# Fitting a nanobody to a DUF2442 protein, swap by swap

The surface this nanobody covers combines short strands, aromatic and aliphatic side chains on neighboring helices, and an acidic tail. It belongs to a DUF2442 domain-containing protein from the Terrabacteria group. Every structure and binding outcome here is a computer prediction rather than a measurement.

Target sequence: MTISTSSDALAHPRAATVTVEASSLRVAVEDGREISVPLAWFDWLAKATDDQRRDFTLIGGGAGIWWEALDDGISVPRLFGLPEDI

Starting nanobody: QVQLVESGGGSVQAGGSLRLSCVASGDTLSINALGWFRQAPGKEREGVAALGRGSGSTYYADSVKGRFTVSLDNAKNTVYLQMNSLKPEDTALYYCAALKLPSDGRSYLTFKLYWGQGTQVTVSA

The two are predicted to dock like this:
Amino acid sequence: MTISTSSDALAHPRAATVTVEASSLRVAVEDGREISVPLAWFDWLAKATDDQRRDFTLIGGGAGIWWEALDDGISVPRLFGLPEDI
Amino acid sequence: QVQLVESGGGSVQAGGSLRLSCVASGDTLSINALGWFRQAPGKEREGVAALGRGSGSTYYADSVKGRFTVSLDNAKNTVYLQMNSLKPEDTALYYCAALKLPSDGRSYLTFKLYWGQGTQVTVSA
Repeated sequence: MTISTSSDALAHPRAATVTVEASSLRVAVEDGREISVPLAWFDWLAKATDDQRRDFTLIGGGAGIWWEALDDGISVPRLFGLPEDI
Repeated sequence: QVQLVESGGGSVQAGGSLRLSCVASGDTLSINALGWFRQAPGKEREGVAALGRGSGSTYYADSVKGRFTVSLDNAKNTVYLQMNSLKPEDTALYYCAALKLPSDGRSYLTFKLYWGQGTQVTVSA
């Protein structure tokens, strides 16, 4: 199956907005999709204080979400079941 | 477990060029991306450019697009940053960073970053 040009953007999701809620991580991507996953999937983030949870940086233009103080990051493509990529 | 050593920093006049190099060594097989960050005094560290190791896809911050080029020599485990048309606002400590995916037994969705010590770039008016 050949993926069309329009599906190329879907294969490389880039975070536009990241919100850490009380029990979930919500990621809105530039192509209009949004995904919400349980914080419990990431014990290092779930154990963190609210200030630490909110202290992240988007890297690779939104391909990754990086929490420097927690020494961990989350791959945006992998949240969508895609391979890690820039 | 991964060591990153930057080189090529220095002082130049505005409009000049510099080429930064970063050699990765140690456990490099699980490195999925390499890139550059910078931090000016009193500012937060910001991403400058990055390159996906498998795909060769690149990312550039808007402030450097058209002036900076990231490239990778996989045989040497070396990432480069060619910086042209330098401006005083490019003055910063430039850090190499490597993104590693867990090999197994770790969360599938997570990654780690490893950092070099930084190389100073100073651009005078």

Numbering runs sequentially along each chain, with no antibody scheme. Each mutant is built on, and compared with, the best design so far, called the reference.

## CDR2 and its surroundings

What does A50M, written here as A50->M, do when joined by a second CDR2 swap, in A50->M + Y59->K? The mutant is predicted to bind worse. Methionine reaches the target's I86, which alanine only grazes. Lysine, though, gives up tyrosine's contact with the target's G61 and brings a positive charge near its R14. Repulsion is plausible, but the pair cannot separate the two effects.

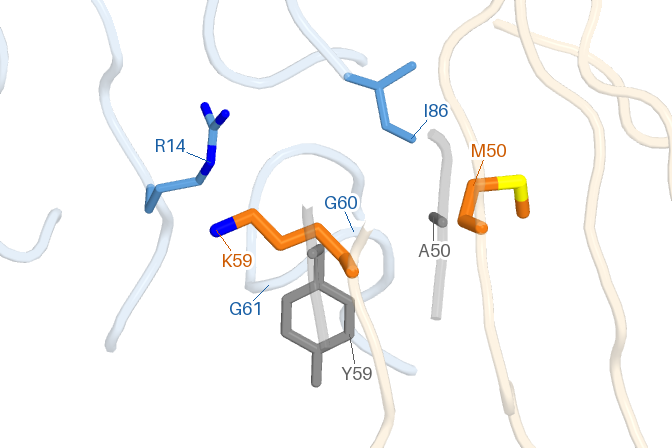
A50->M + Y59->K near target R14, G60, G61 and I86, with old side chains gray, new ones orange and target residues blue. In every panel, a dashed line is a polar contact in that particular model; the description keeps to bonds found in a majority of the models.

How about Y59->R alone? It too is predicted to bind worse. Arginine keeps the target's G60, loses G61 and sits near R14, while the binder's S55 loses its hydrogen bond to target D85. A positive side chain seems a poor substitute for a ring lying flat on two glycines.

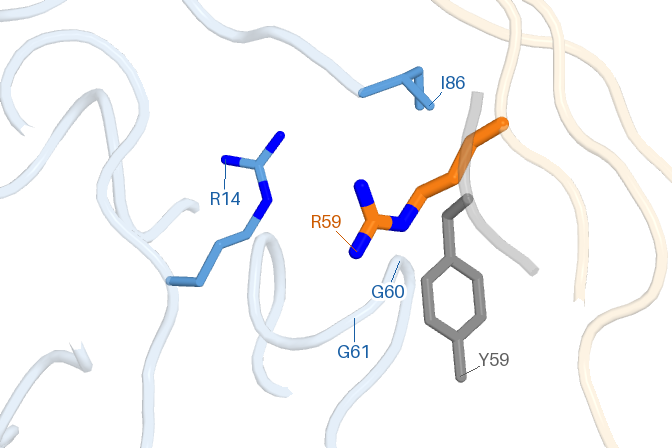
Y59->R beside target R14, G60, G61 and I86.

What happens with S57->F, also in CDR2? Predicted binding is better, and this becomes the reference. Serine only skims the target's D85 and I86, whereas phenylalanine rests against D8, H12 and I86. The ring probably fills space that serine leaves open.

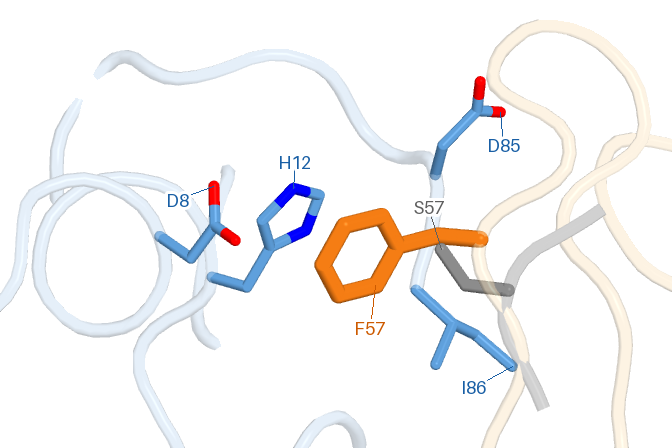
S57->F among target D8, H12, D85 and I86.

## The aromatic patch

What comes of L109->Y in CDR3? The prediction is essentially unchanged, so leucine stays. Both residues nestle against the target's W41, F42, R78 and L79 and form a backbone hydrogen bond with S75. The ring apparently fits but adds little.

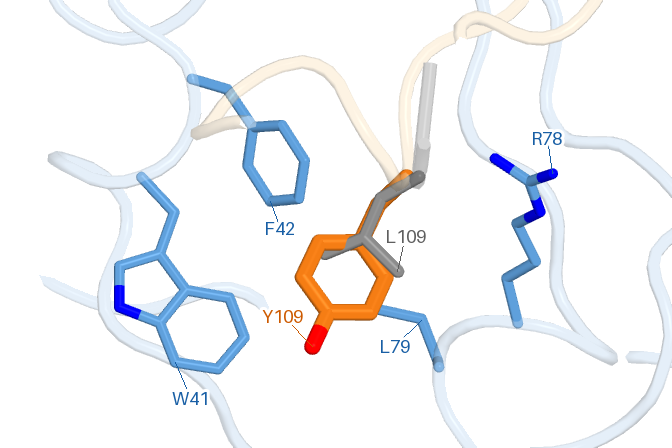
L109->Y against target W41, F42, R78 and L79.

## Around the target's tail and acidic residues

Does R53->S in CDR2 matter? This mutant is predicted to bind about as well, and is not kept. Arginine only brushes the target's D85 and serine makes no lasting contact, suggesting that this side chain contributes little.

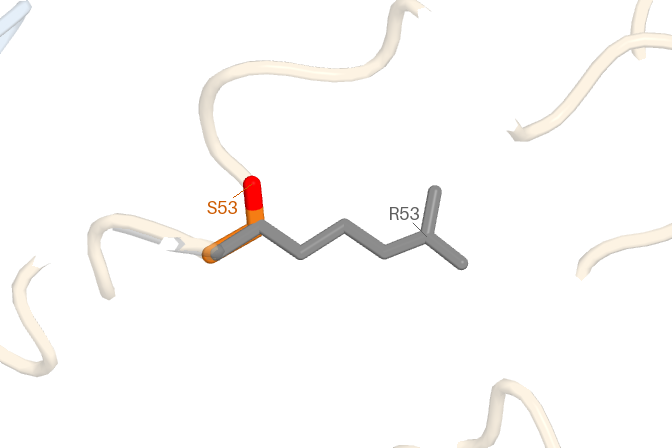
R53->S, with no target residue near enough to draw.

And Y59->F, which removes a hydroxyl from CDR2? Predicted binding holds level, and tyrosine remains. Phenylalanine covers the target's G60 and G61 just as tyrosine does. Alongside the lysine and arginine results, this points to the neutral ring as the useful feature.

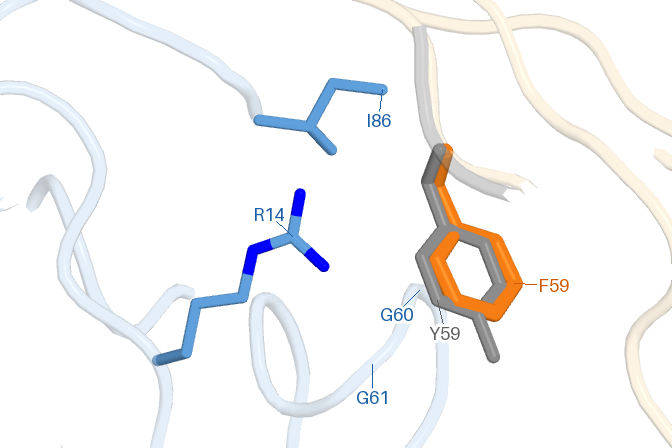
Y59->F near target R14, G60, G61 and I86.

How does S55->F + K112->R, spanning CDR2 and CDR3, fare? It is predicted to bind worse. Serine's hydrogen bonds to the target's D85 vanish, and phenylalanine merely grazes E84. Arginine keeps lysine's salt bridge to target D72 but not the one to D71, and the framework's R45 loses its bridge to target E68. These polar losses may explain the drop, though neither swap is tested alone.

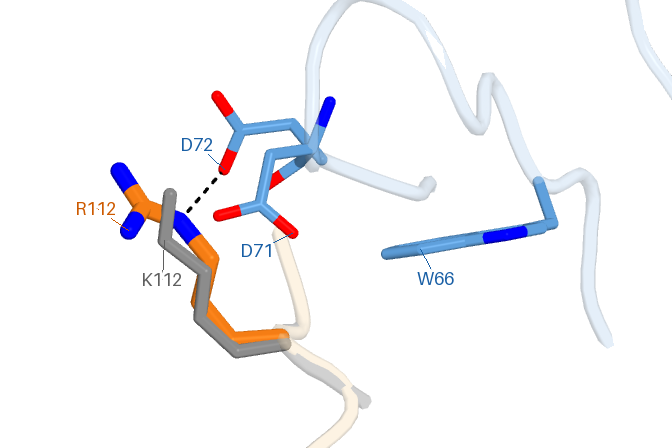
K112->R beside target W66, D71 and D72.

What about T110->L in CDR3? This one is predicted to bind far worse, and the complex cannot be modelled reliably. Threonine sits against the target's W44 and D72. Leucine may be too bulky there, but there are no trustworthy new contacts to confirm it.

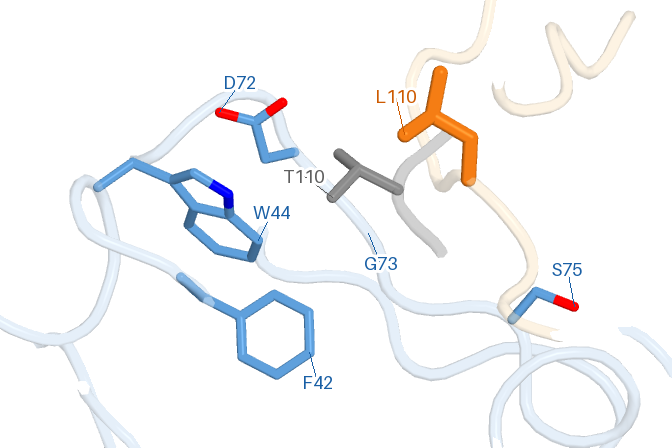
T110->L laid onto the earlier pose, with target F42, W44, D72, G73 and S75.

Does N32->Q in CDR1 change anything? Predicted binding stays about the same, so asparagine is retained. It leans on the target's E84, while the longer glutamine only skims R78 and D85. The E84 contact appears dispensable.

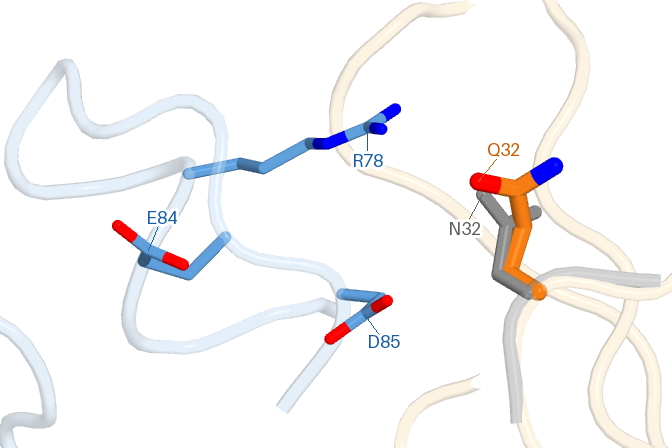
N32->Q near target R78, E84 and D85.

## CDR3 across the strands and helices

What does L109->I + F111->I do to CDR3? The pair is predicted to bind far worse. I109 keeps all of leucine's contacts. I111 keeps the backbone bond to the target's G73 and still meets W66, I74 and S75, but cannot reach I59 and G64 as phenylalanine does. An underfilled pocket is the likelier cause, although the swaps are not separated.

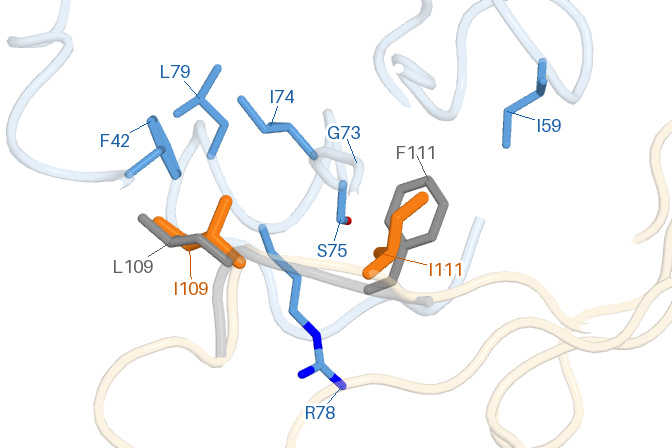
L109->I + F111->I with target F42, I59, G73, I74, S75, R78 and L79.

How does L99->M, early in CDR3, compare? It is predicted to bind better and takes over as the reference. Leucine has no steady partner in the outgoing reference, while methionine lies against the target's D85. Backbone hydrogen bonds also appear from binder R53 to target D85 and from binder P102 to target R78. The flexible, unbranched chain may help the loops settle.

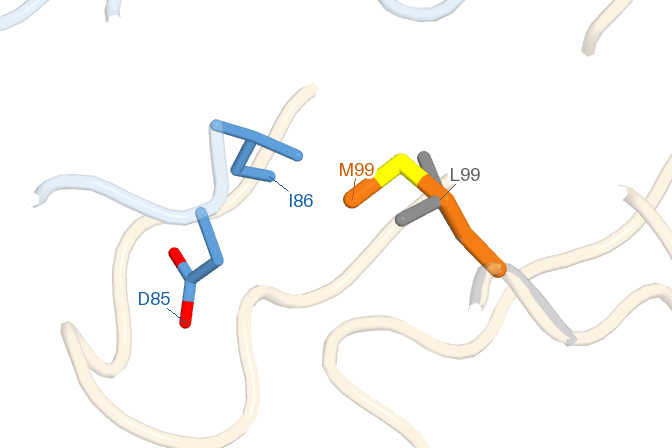
L99->M beside target D85 and I86.

What follows from F57->Y + T110->L, in CDR2 and CDR3? The mutant is predicted to bind far worse, and the nanobody shifts position. Residue 57 leaves the target's H12 and ends up loosely near A40. Residue 110 loses target W44, hydrogen bond included, and D72, and only grazes R78 and E84. Since T110->L is damaging alone, this says little about tyrosine at 57.

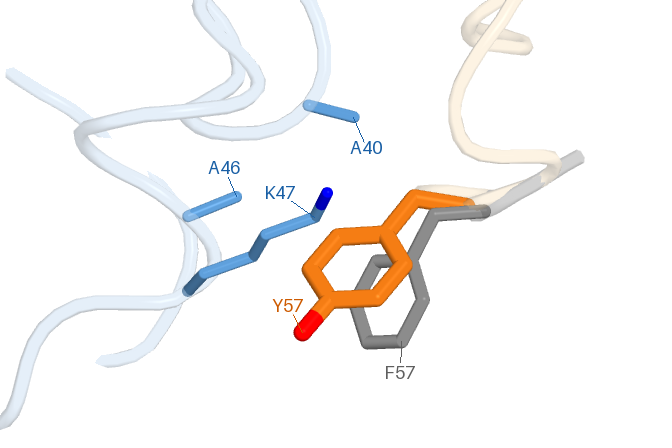
F57->Y with the old binder laid onto the new pose, near target A40, A46 and K47.

What does adding a hydroxyl in CDR3, F111->Y, bring? Predicted binding is far worse. Tyrosine retains every phenylalanine contact and even gains a hydrogen bond to the backbone of the target's I65, so the local contacts do not explain the drop. Burying a polar group may be costly, and binder R53 and G54 also lose their backbone bonds to target D85.

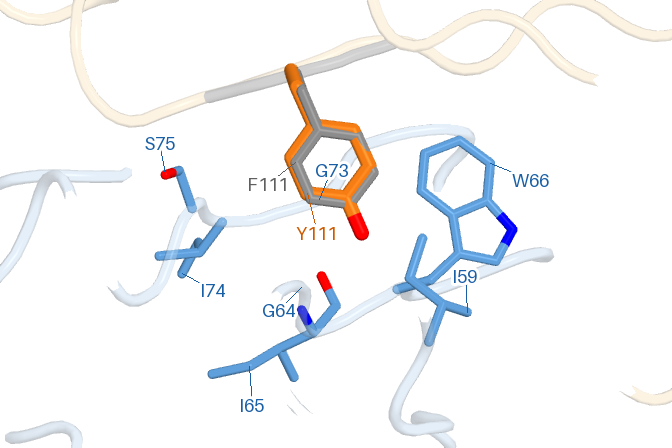
F111->Y among target I59, G64, I65, W66, G73, I74 and S75.

What about P102->G + R106->P, both within CDR3? This mutant is predicted to bind better and becomes the reference. Glycine preserves proline's backbone bond to the target's R78, and P106 just grazes W41, where arginine has no stable contact. Binder L101 gains target D85, while T110 picks up F42 but loses D72 and its hydrogen bond to W44. A better-suited loop shape is a reasonable guess, with neither swap individually credited.

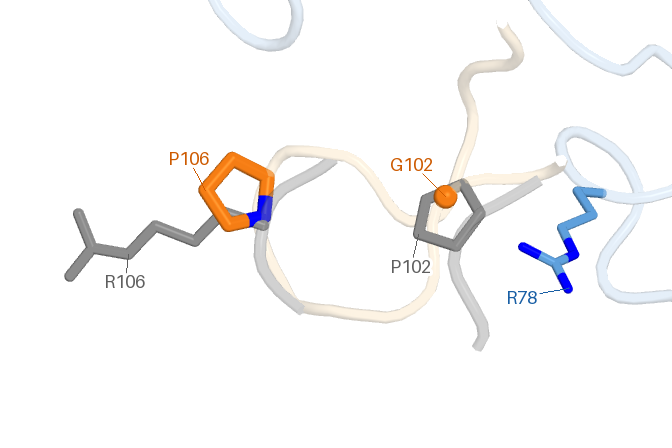
P102->G + R106->P with target R78.

How does L113->Y, late in CDR3, turn out? It is predicted to bind worse. Tyrosine meets the target's I59 and W66 just as leucine does, but binder R53, G54 and S55 all lose their backbone bonds to target D85. The larger ring may nudge the whole nanobody out of register.

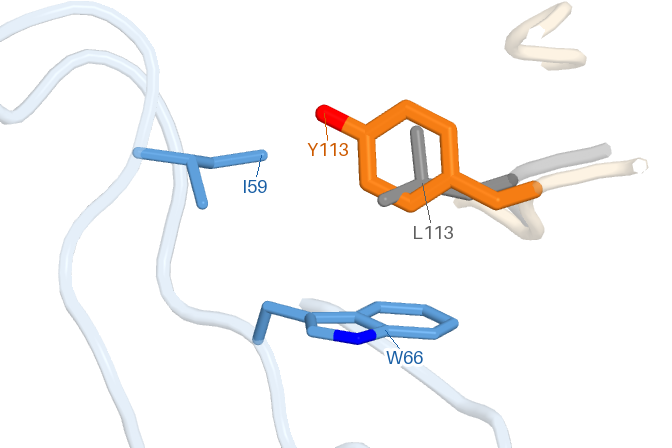
L113->Y against target I59 and W66.

## CDR2 at the target's C-terminus

What does F57->M do in CDR2? Predicted binding is roughly equal, and phenylalanine stays. Methionine keeps the target's H12 and I86 but drops D8. Nonpolar bulk seems to count for more than aromaticity here.

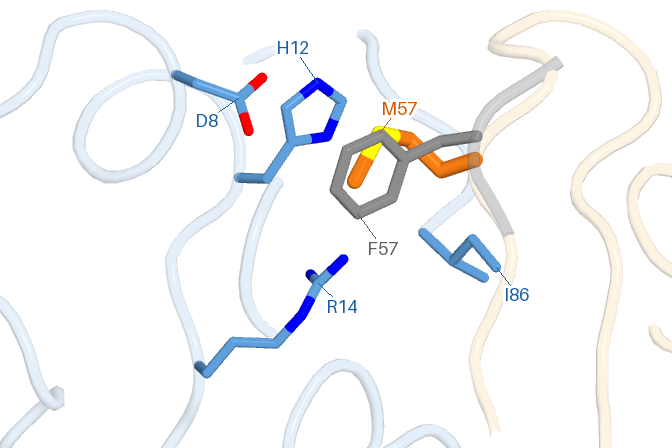
F57->M near target D8, H12, R14 and I86.

And G52->F, in the same loop? The mutant is predicted to bind worse. Glycine only skims the target's D85 and I86, while phenylalanine presses on A63 and I86. Yet the backbone bonds from binder residues 53 to 55 to target D85 disappear, suggesting that the ring crowds the loop that holds this aspartate.

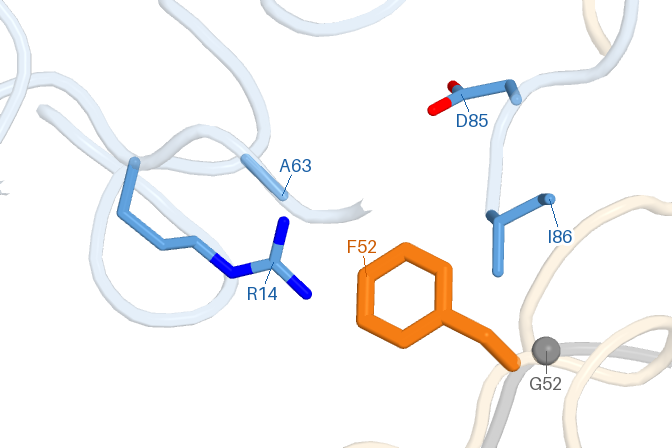
G52->F near target R14, A63, D85 and I86.

## What this target wants

The best design overall carries S57->F + L99->M + P102->G + R106->P. It is predicted to bind far better than the start, with a confidently modelled interface.

Final nanobody: QVQLVESGGGSVQAGGSLRLSCVASGDTLSINALGWFRQAPGKEREGVAALGRGSGFTYYADSVKGRFTVSLDNAKNTVYLQMNSLKPEDTALYYCAAMKLGSDGPSYLTFKLYWGQGTQVTVSA

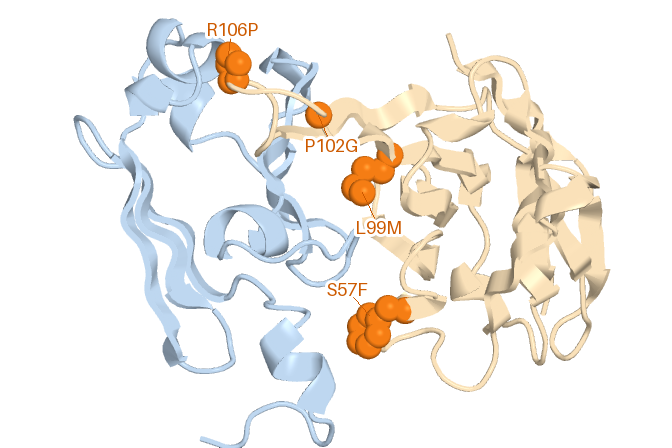
The final complex, with the target pale blue, the binder pale orange and the changed side chains as orange spheres.

The predictions favor a closely fitted CDR3 whose backbone bonds to the target's G73, S75 and R78. At its center, binder 111 does best as phenylalanine, between target I59, W66 and I74. Around it, they favor small threonine at 110, leucine at 113, and leucine or tyrosine at 109. Methionine at 99 and the G102/P106 pair improve the modelled fit, while binder K112 and R45 supply salt bridges to target D72 and E68.

In CDR2, the predictions favor a large nonpolar residue at 57, a neutral ring at 59, and G52 and S55 in a loop that hydrogen-bonds to target D85. They disfavor positive charge near target R14, leucine at binder 110, and tyrosine at 111 or 113. Added bulk that costs the backbone bonds to D85 is also worth avoiding, even when it gains contacts of its own.